We began with an antibody Fv that had no settled place on its target, a LuxR C-terminal-related transcriptional regulator from Pseudomonadota. Every structure and binding effect here, however plausible, was predicted rather than measured.

The target sequence was: YKRLSPKESEVLRLFAEGFLVTEIAKKLNRSIKTISSQKKSAMMKLGVENDIALLNYLSSVTLSPTDKE

The starting design was: VH: QVQLQQSGSELVRPGASVKLSCKASGYTDTDYVMHWVKQRPGQGLEWIGTIRFDNPSVYYDEKFKNKATLTVDTSSSTAFMQLSSLTSEDSAVYFCTRRNLQIYSDYRAAYWGQGTLVTVSA VL: QAVVTQESALTTSPGETVTLTCRSSTGDLFELYHINWVQEKPDHFFTGLIGDASYRMPGVPARFSGSLIGHKAALTITGAQTEDESVYFCALWGVRAGVFGGGTKLTVL

Predicted structure:
């Protein structure tokens, strides 16, 4: 799989915490268009097609449950 | 910057409950994530749970789902962890650690409290 | 499940450069975690050194730096001091959970 750039991963981490693209743009001092492009590029690299799939991916990948069952 | 002040040491008997606090001072905001961490002597660190301040979502590690209860008081900038049905396995130092989520805050910073020693003794 | 490993112990000398590492056994997507480095001094006094892999916390000496390369986070101390003798933990924070390395005991002789 392709590696995320530092800027792409930063955007995804904030998206996963529930920030809107407009809020992420303000927080990172980037244009909304730049944030949208970075998010879309990251989604292509992860192979996810929409925001629901992205959030499911981020929830499953960032940490595994410690459940042994 | 933000400083986290945790409540003082606790000496408690088995079966009791204890409520630990973690109060933010200095620059504070209303949206942050607070993690709680356990350290036993000679053991590594264990994540207990996480609570988001402002719009509360709470997540627990499976081992602590029936042990710990995380809450926040927005008016006092204080996060709490209650530990119930204490046993000797709960004797440890407990830490809070905070990451700010407020727009225009430094979202990369991570602040750690000094720790609270809990001793469960018969 | 993800296992985060650190060197159990490292020894260095005053003035030397030393690098502590933190890696996942699954090896994926370290860049999706908020990664912290924390120093444990005697009596369980914890000090946050590095946030988000490379952000040096205010008041932390400039000799401490953090980096992320592939599946590995690194804490580098450039010009180690005797007071740097401590245990250092890496913490990986995701959306729903946190994972810790076992800690590296750094000895400075």
């Amino acid at each position: 799989y392709k590696r995320l750039s530092p800027k792409e991963s930063e955007v995804l981490r904030l998206f996963a915490e529930g920030f809107l693209v407009t809020e992420i743009a303000k927080k990172l001092n980037r244009s909304i268009k730049t944030i949208s492009s970075q998010k879309k590029s990251a989604m292509m690299k992860l192979g996810v097609e929409n925001d629901i799939a992205l959030l499911n991916y981020l929830s499953s990948v960032t940490l595994s449950p410690t459940d042994k069952e | 910057q933000v400083q986290l002040q945790q409540s003082g040491s606790e000496l408690v008997r088995p079966g009791a409950s204890v409520k630990l606090s973690c109060k933010a001072s200095g620059y504070t905001d209303t949206d942050y994530v607070m993690h709680w961490v356990k350290q036993r002597p000679g053991q590594g660190l264990e994540w207990i749970g996480t609570i988001r301040f402002d719009n509360p979502s709470v997540y627990y590690d499976e081992k602590f789902k029936n042990k710990a209860t995380l809450t926040v008081d927005t008016s006092s900038s204080t996060a709490f962890m209650q530990l119930s049905s204490l046993t000797s396995e709960d004797s440890a130092v407990y830490f809070c650690t905070r990451r700010n989520l407020q727009i225009y805050s430094d979202y990369r910073a991570a602040y750690w409290g000094q720790g609270t020693l809990v001793t469960v003794s018969a | 499940q993800a296992v985060v490993t650190q060197e159990s112990a490292l020894t260095t000398s005053p003035g030397e450069t030393v690098t502590l590492t933190c890696r996942s056994s699954t090896g994926d997507l370290f860049e999706l975690y908020h990664i912290n480095w924390v120093q444990e001094k005697p009596d369980h006094f914890f000090t946050g050194l590095i946030g988000d892999a490379s952000y040096r916390m205010p008041g932390v000496p400039a000799r401490f730096s953090g980096s992320l390369i592939g599946h590995k986070a690194a804490l580098t101390i450039t010009g180690a001091q005797t007071e740097d003798e401590s245990v250092y933990f890496c913490a990986l924070w995701g959306v729903r959970a946190g994972v810790f390395g076992g800690g590296t005991k750094l000895t400075v002789l």

H: and L: mark the antibody's heavy and light chains, and residues without a prefix belong to the target. Numbering runs sequentially along each chain. Each step mutated the best design so far, the incumbent, and was judged against it.

Step 1, H:I103A with H:Y107F, scored below the starting design. It trimmed a branched side chain and removed a hydroxyl, both in CDR-H3, but neither design sat reliably enough for contacts to explain why that mattered.

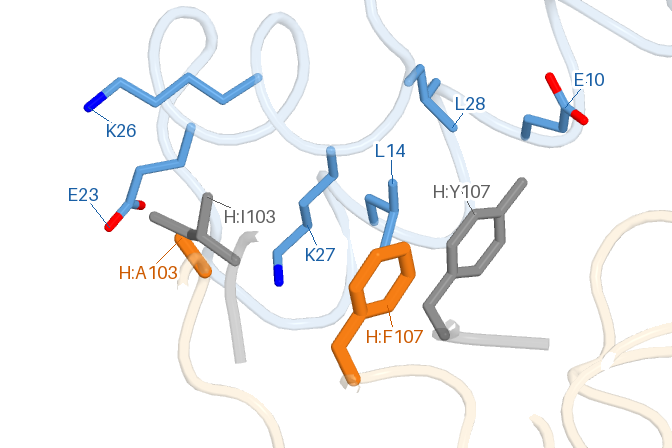
H:I103A and H:Y107F near Glu10, Lys27 and Leu28, with old side chains gray, new ones orange and target residues blue. These views use one predicted model apiece and draw its polar contacts as dashes; the text counts only contacts that most of the models share.

Step 2 paired H:Q102T in CDR-H3 with L:E31D in CDR-L1 and also scored below the incumbent. Both side chains became shorter with similar chemistry, and the placement stayed uncertain.

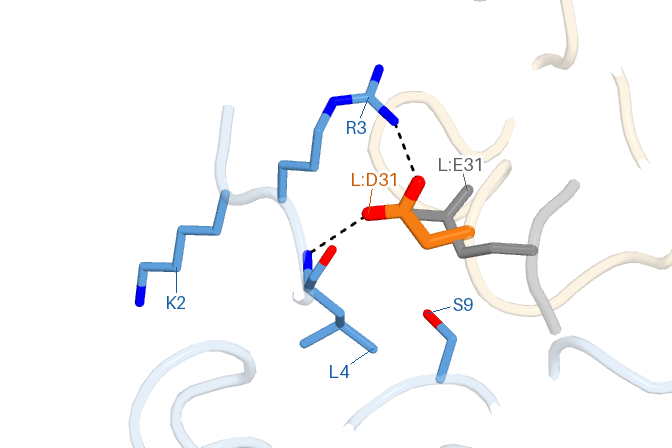
L:E31D with Lys2, Arg3, Leu4 and Ser9.

In step 3, H:R52K in CDR-H2 and L:Y33E in CDR-L1 scored below the incumbent. One kept a positive charge and the other traded a ring for an acid, with no dependable interface to interpret.

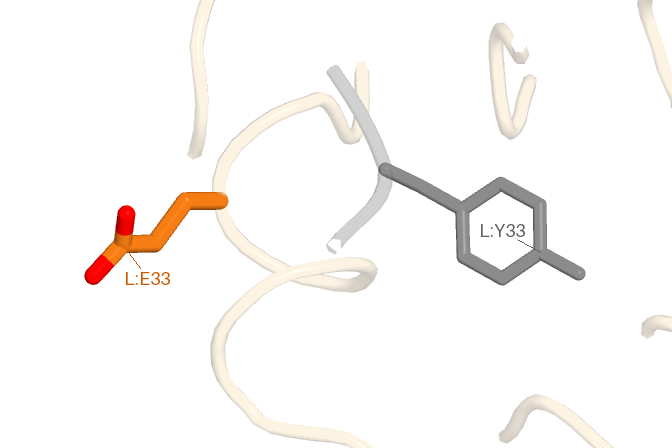
L:Y33E, with the old binder overlaid on the new pose and no target residue close enough to draw.

Step 4 put H:R52Q and L:Y33M at the same positions and again scored lower. These neutral replacements left the docking unresolved too.

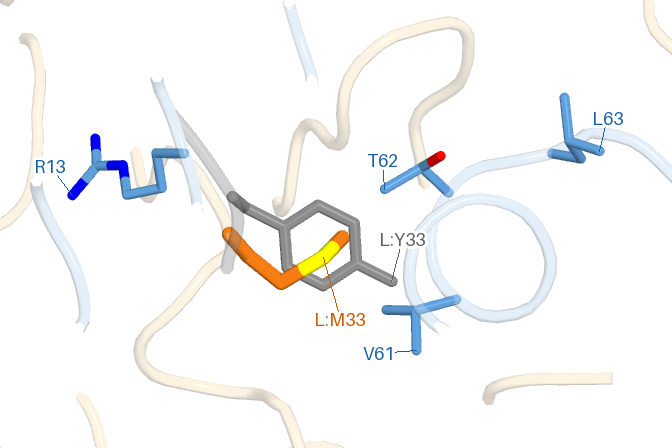
L:Y33M with Arg13, Val61, Thr62 and Leu63.

With H:Q102Y and L:G98W, step 5 scored below the incumbent. Large rings entered CDR-H3 and CDR-L3, but no clear binding mode emerged.

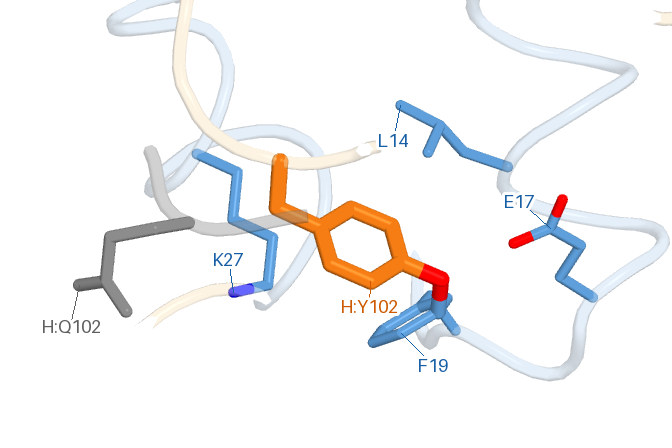
H:Q102Y near Leu14, Glu17, Phe19 and Lys27, with the old binder overlaid on the new pose.

Step 6, H:R99M with L:L32I, scored lower as well, so the starting design stayed. CDR-H3 lost a charge and a CDR-L1 side chain changed its branching, again without trustworthy contacts.

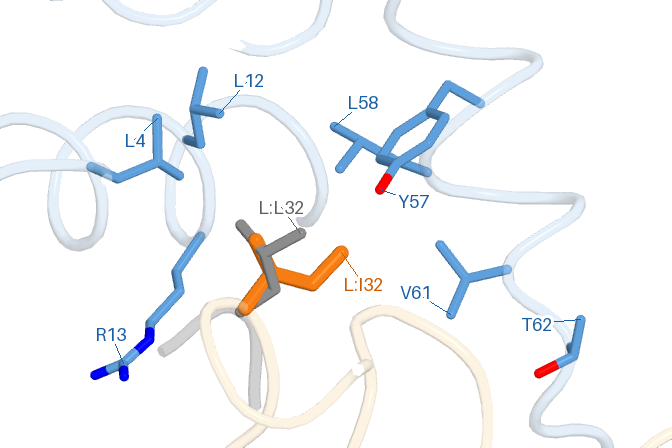
L:L32I among Leu4, Leu12, Arg13 and Tyr57.

Step 7 combined H:Y59I with L:G94F and scored above the incumbent. The antibody now had a well-defined pose. Where glycine had offered no side chain, L:Phe94 in CDR-L3 nestled against Arg13, Ala16, Leu58 and Val61 on the target's helices, and Leu63 just beyond. H:Ile59 in CDR-H2 made no lasting contact. A ring on this largely hydrophobic patch seemed the likelier cause, though the mutations were not tested separately. Both were carried forward.

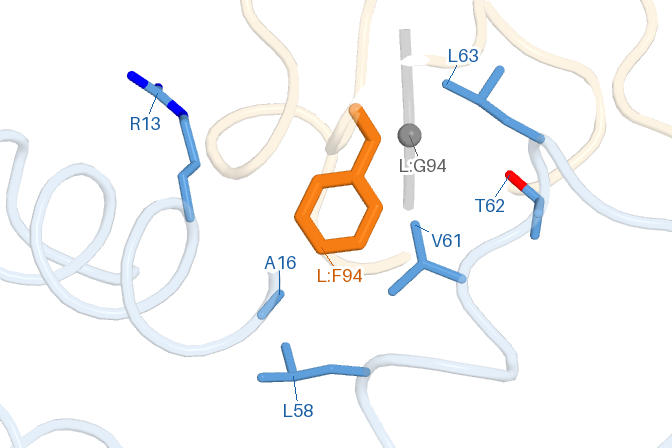
L:G94F with Arg13, Ala16, Leu58, Val61 and Leu63.

Step 8, L:H34Y with L:V95S, scored far above that design and replaced it. In CDR-L3, L:Val95 had rested against Ala16 and Glu17; serine stayed against Ala16 and hydrogen-bonded to its backbone. In CDR-L1, L:His34 had packed against Arg13 and hydrogen-bonded to it, whereas tyrosine only grazed it.

Elsewhere, H:Asp61 gained a hydrogen bond to Ser64 and H:Lys65 met Asp67, both on the target's tail. One like-charge pairing, L:Asp52 with Glu10, disappeared, while another, H:Arg52 with Lys27, appeared. The new bonds may have outweighed the losses, but neither mutation could take sole credit.

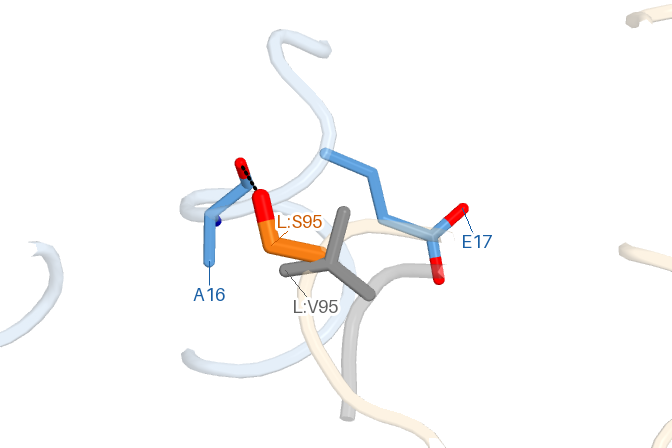
L:V95S beside Ala16 and Glu17.

In step 9, H:I103T and L:M57N scored below the incumbent. H:Ile103 had leaned on Leu28 and made a main-chain hydrogen bond with Lys27; the smaller, more polar threonine merely brushed them and Glu10. H:Tyr107 also let go of Glu10, and L:Ser95 lost its bond to Ala16. Neither L:Met57 nor L:Asn57, in CDR-L2, held the target, which pointed toward a loosened CDR-H3.

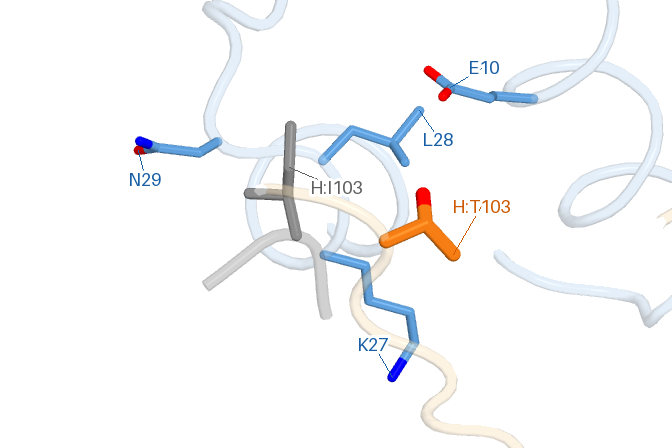
H:I103T with Glu10, Lys27, Leu28 and Asn29.

Step 10 brought L:Y33I with L:A97V, and it scored far below the incumbent. L:Ile33 kept the backbone bond to Arg13 and the contact with Leu63, but had no hydroxyl to replace tyrosine's bond to the Val61 backbone. In CDR-L3, L:Val97 pressed on Leu63, where alanine had only skimmed the tail. The pose shifted, and heavy-chain contacts with Ser64 and Asp67 vanished. The missing bond, the added bulk or both could have been responsible.

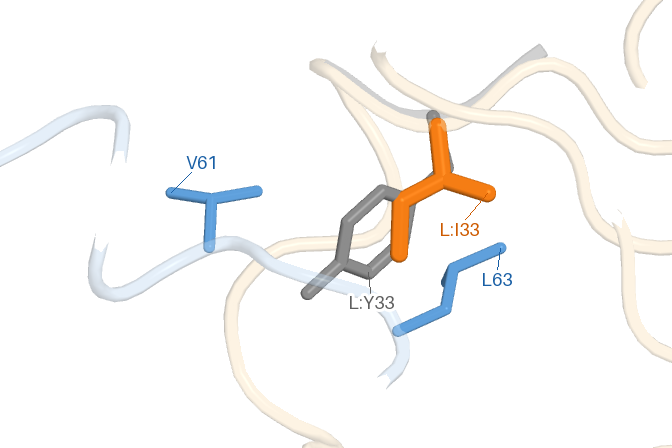
L:Y33I beside Val61 and Leu63.

H:R99N with L:R96K, in step 11, scored below the incumbent. Both arginines had engaged the helical Glu17. Neutral H:Asn99 lost the salt bridge, and L:Lys96 in CDR-L3 kept only a glancing contact. H:Arg52 formed its own bridge to Glu17, apparently too little compensation, and contacts with Phe19, Ser64 and Asp67 were also lost.

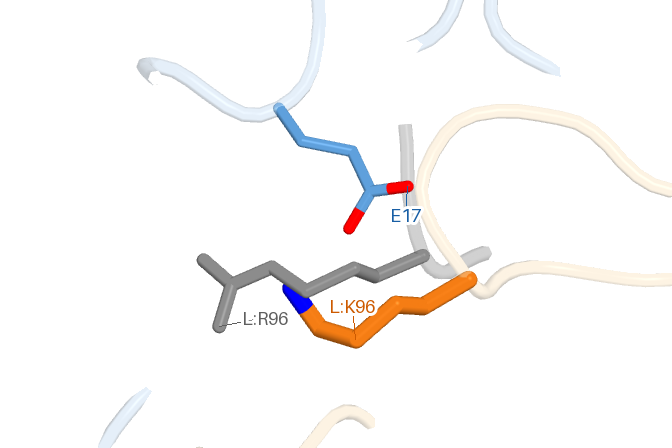
L:R96K beside Glu17.

Step 12 joined H:I59Y to L:R96Y and scored above the incumbent. L:Tyr96 lay against Glu17, as arginine had, and added a hydrogen bond to its backbone. The restored H:Tyr59 settled against Lys68, where isoleucine had only brushed the tail. L:Glu31 lost a backbone bond to Arg13. Either tyrosine could have helped, and both went into the new incumbent.

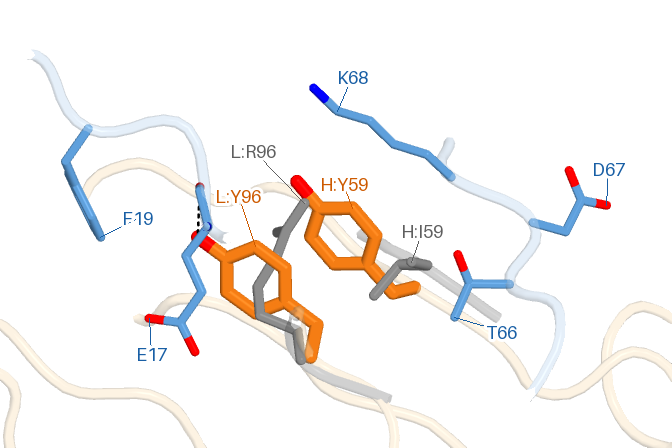
L:R96Y and H:I59Y with Glu17, Phe19, Thr66, Asp67 and Lys68.

Step 13, H:Q102T with L:V99M, scored about level, and the incumbent stayed. H:Thr102 still touched Lys27, and L:Met99 in CDR-L3 still met Leu63. Both sites seemed tolerant, although the light chain's N-terminus lost a contact with Ser64 and a backbone bond with Leu63.

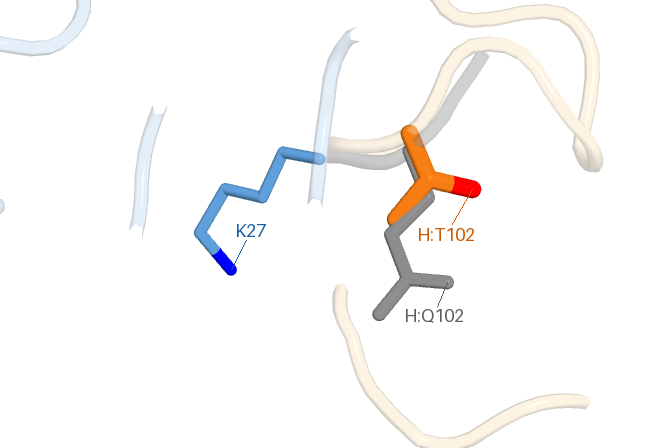
H:Q102T beside Lys27.

In step 14, H:Y59F and L:L29I roughly tied with the incumbent and were not kept. H:Phe59 preserved the packing against Lys68, suggesting that the hydroxyl was dispensable. In CDR-L1, L:Ile29 stayed on Tyr1 while exchanging Tyr57 for Leu4 and Leu46, apparently an even hydrophobic trade.

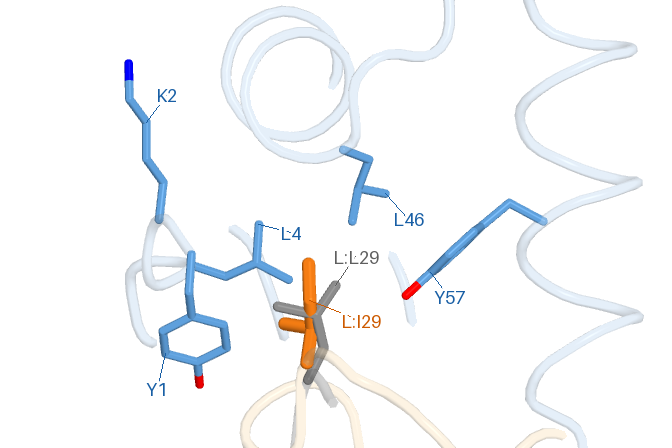
L:L29I with Tyr1, Leu4, Leu46 and Tyr57.

For step 15, H:Q102E with H:I103V scored about the same, leaving the incumbent in place. H:Glu102 lay against Lys27 as glutamine had, without forming a salt bridge. H:Val103 retained both the backbone bond with Lys27 and the packing against Leu28. Since threonine has a similar shape and had not held them, hydrophobic character seemed to matter more than length.

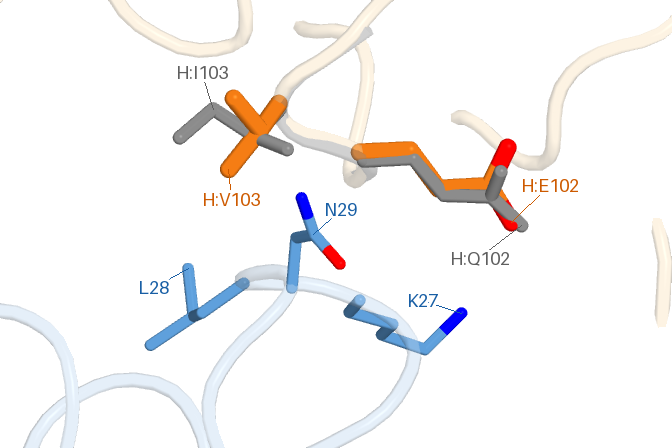
H:I103V and H:Q102E with Lys27, Leu28 and Asn29.

Step 16, H:D31E with H:R99K, scored below the incumbent. In CDR-H1, H:Glu31 maintained the salt bridge to Lys27, but H:Lys99 lost the one to Glu17 despite keeping its charge. Nearby contacts with Phe19 and Lys27 went too, as did the bond from L:Ser95 to Ala16. Arginine's reach and broad guanidinium group may have supplied what neither lysine nor asparagine could.

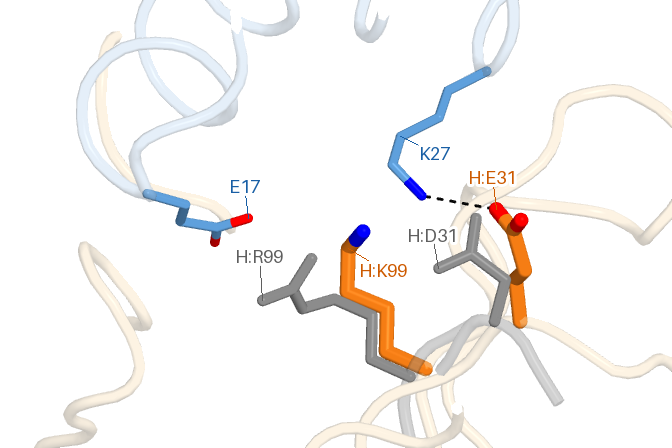
H:D31E and H:R99K with Glu17 and Lys27.

With L:E31L and L:Y34A, step 17 scored far below the incumbent. L:Glu31 had packed against Leu4 and hydrogen-bonded to its backbone. Leucine's side chain could make no such bond and lay against Arg3 instead, while its main chain bonded to Ser9 and Arg13. L:Ala34 made firmer contact with Arg13 than tyrosine had. The tail also rearranged along the heavy chain, giving up its backbone bond with H:Val58 and gaining one with H:Tyr60. Losing Leu4 may have contributed, but these mixed changes did not fully explain so large a drop.

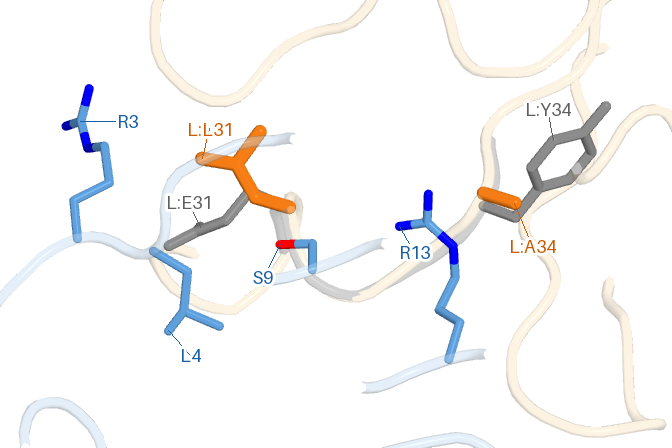
L:E31L and L:Y34A with Arg3, Leu4, Ser9 and Arg13.

Step 18 paired H:S57R with H:L101F and scored on a par with the incumbent, which was retained. In CDR-H3, H:Phe101 extended leucine's contact with Phe19 to Leu14 and Lys27. In CDR-H2, H:Arg57 lost serine's faint touch on Lys68, and H:Tyr60 came off Glu69. The wider packing brought no net predicted gain.

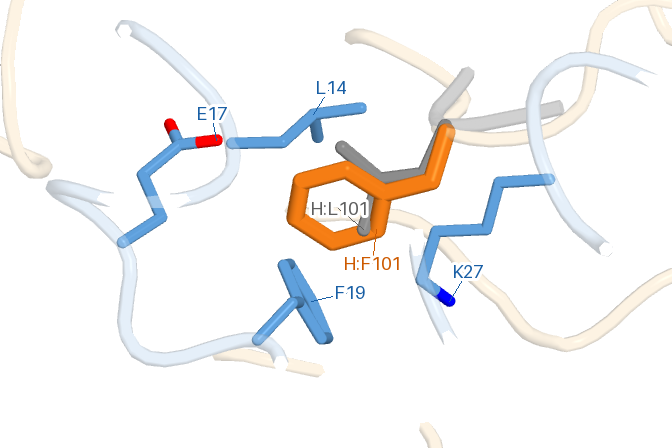
H:L101F with Leu14, Glu17, Phe19 and Lys27.

The overall best was therefore the design from step 12, which scored far above the start and had a confidently modelled interface. It carried L:H34Y, L:G94F, L:V95S and L:R96Y, with the heavy chain back at its original sequence.

Its sequence was: VH: QVQLQQSGSELVRPGASVKLSCKASGYTDTDYVMHWVKQRPGQGLEWIGTIRFDNPSVYYDEKFKNKATLTVDTSSSTAFMQLSSLTSEDSAVYFCTRRNLQIYSDYRAAYWGQGTLVTVSA VL: QAVVTQESALTTSPGETVTLTCRSSTGDLFELYYINWVQEKPDHFFTGLIGDASYRMPGVPARFSGSLIGHKAALTITGAQTEDESVYFCALWFSYAGVFGGGTKLTVL

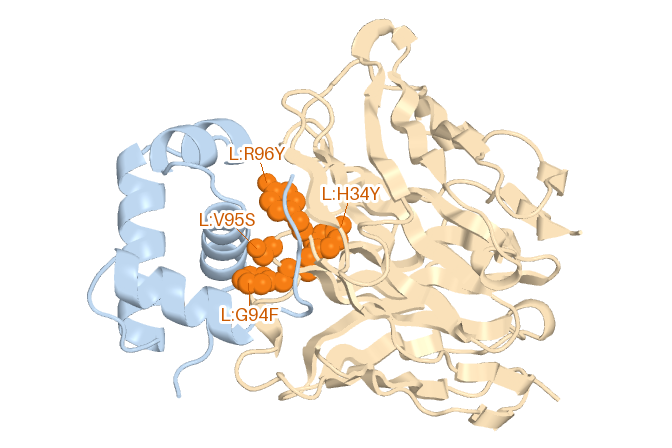
The whole final complex, with the target pale blue, the binder pale orange and side chains that differ from the start as orange spheres.

So what did this target want? The predictions favored an aromatic ring, L:Phe94, on the patch around Ala16, Leu58, Val61 and Leu63, followed by hydroxyl-bearing L:Ser95 and L:Tyr96 to bond with the backbone of Ala16 and Glu17. In CDR-L1 they favored L:Glu31 and L:Tyr33, which also bonded to target backbone, together with L:Tyr34, whose role remained unclear. On the heavy chain they favored H:Arg99 opposite Glu17, an acid such as H:Asp31 opposite Lys27, hydrophobic H:Ile103 or H:Val103 against Leu28, and a ring such as H:Tyr59 against Lys68, with neighboring framework residues holding the tail.

The predictions argued against making L:Glu31 or L:Tyr33 aliphatic, making H:Ile103 polar, or replacing H:Arg99, even with lysine. Because the mutations came in pairs, each preference remained an inference, but together they described a filled hydrophobic patch surrounded by hydrogen bonds to the target's backbone and well-placed salt bridges.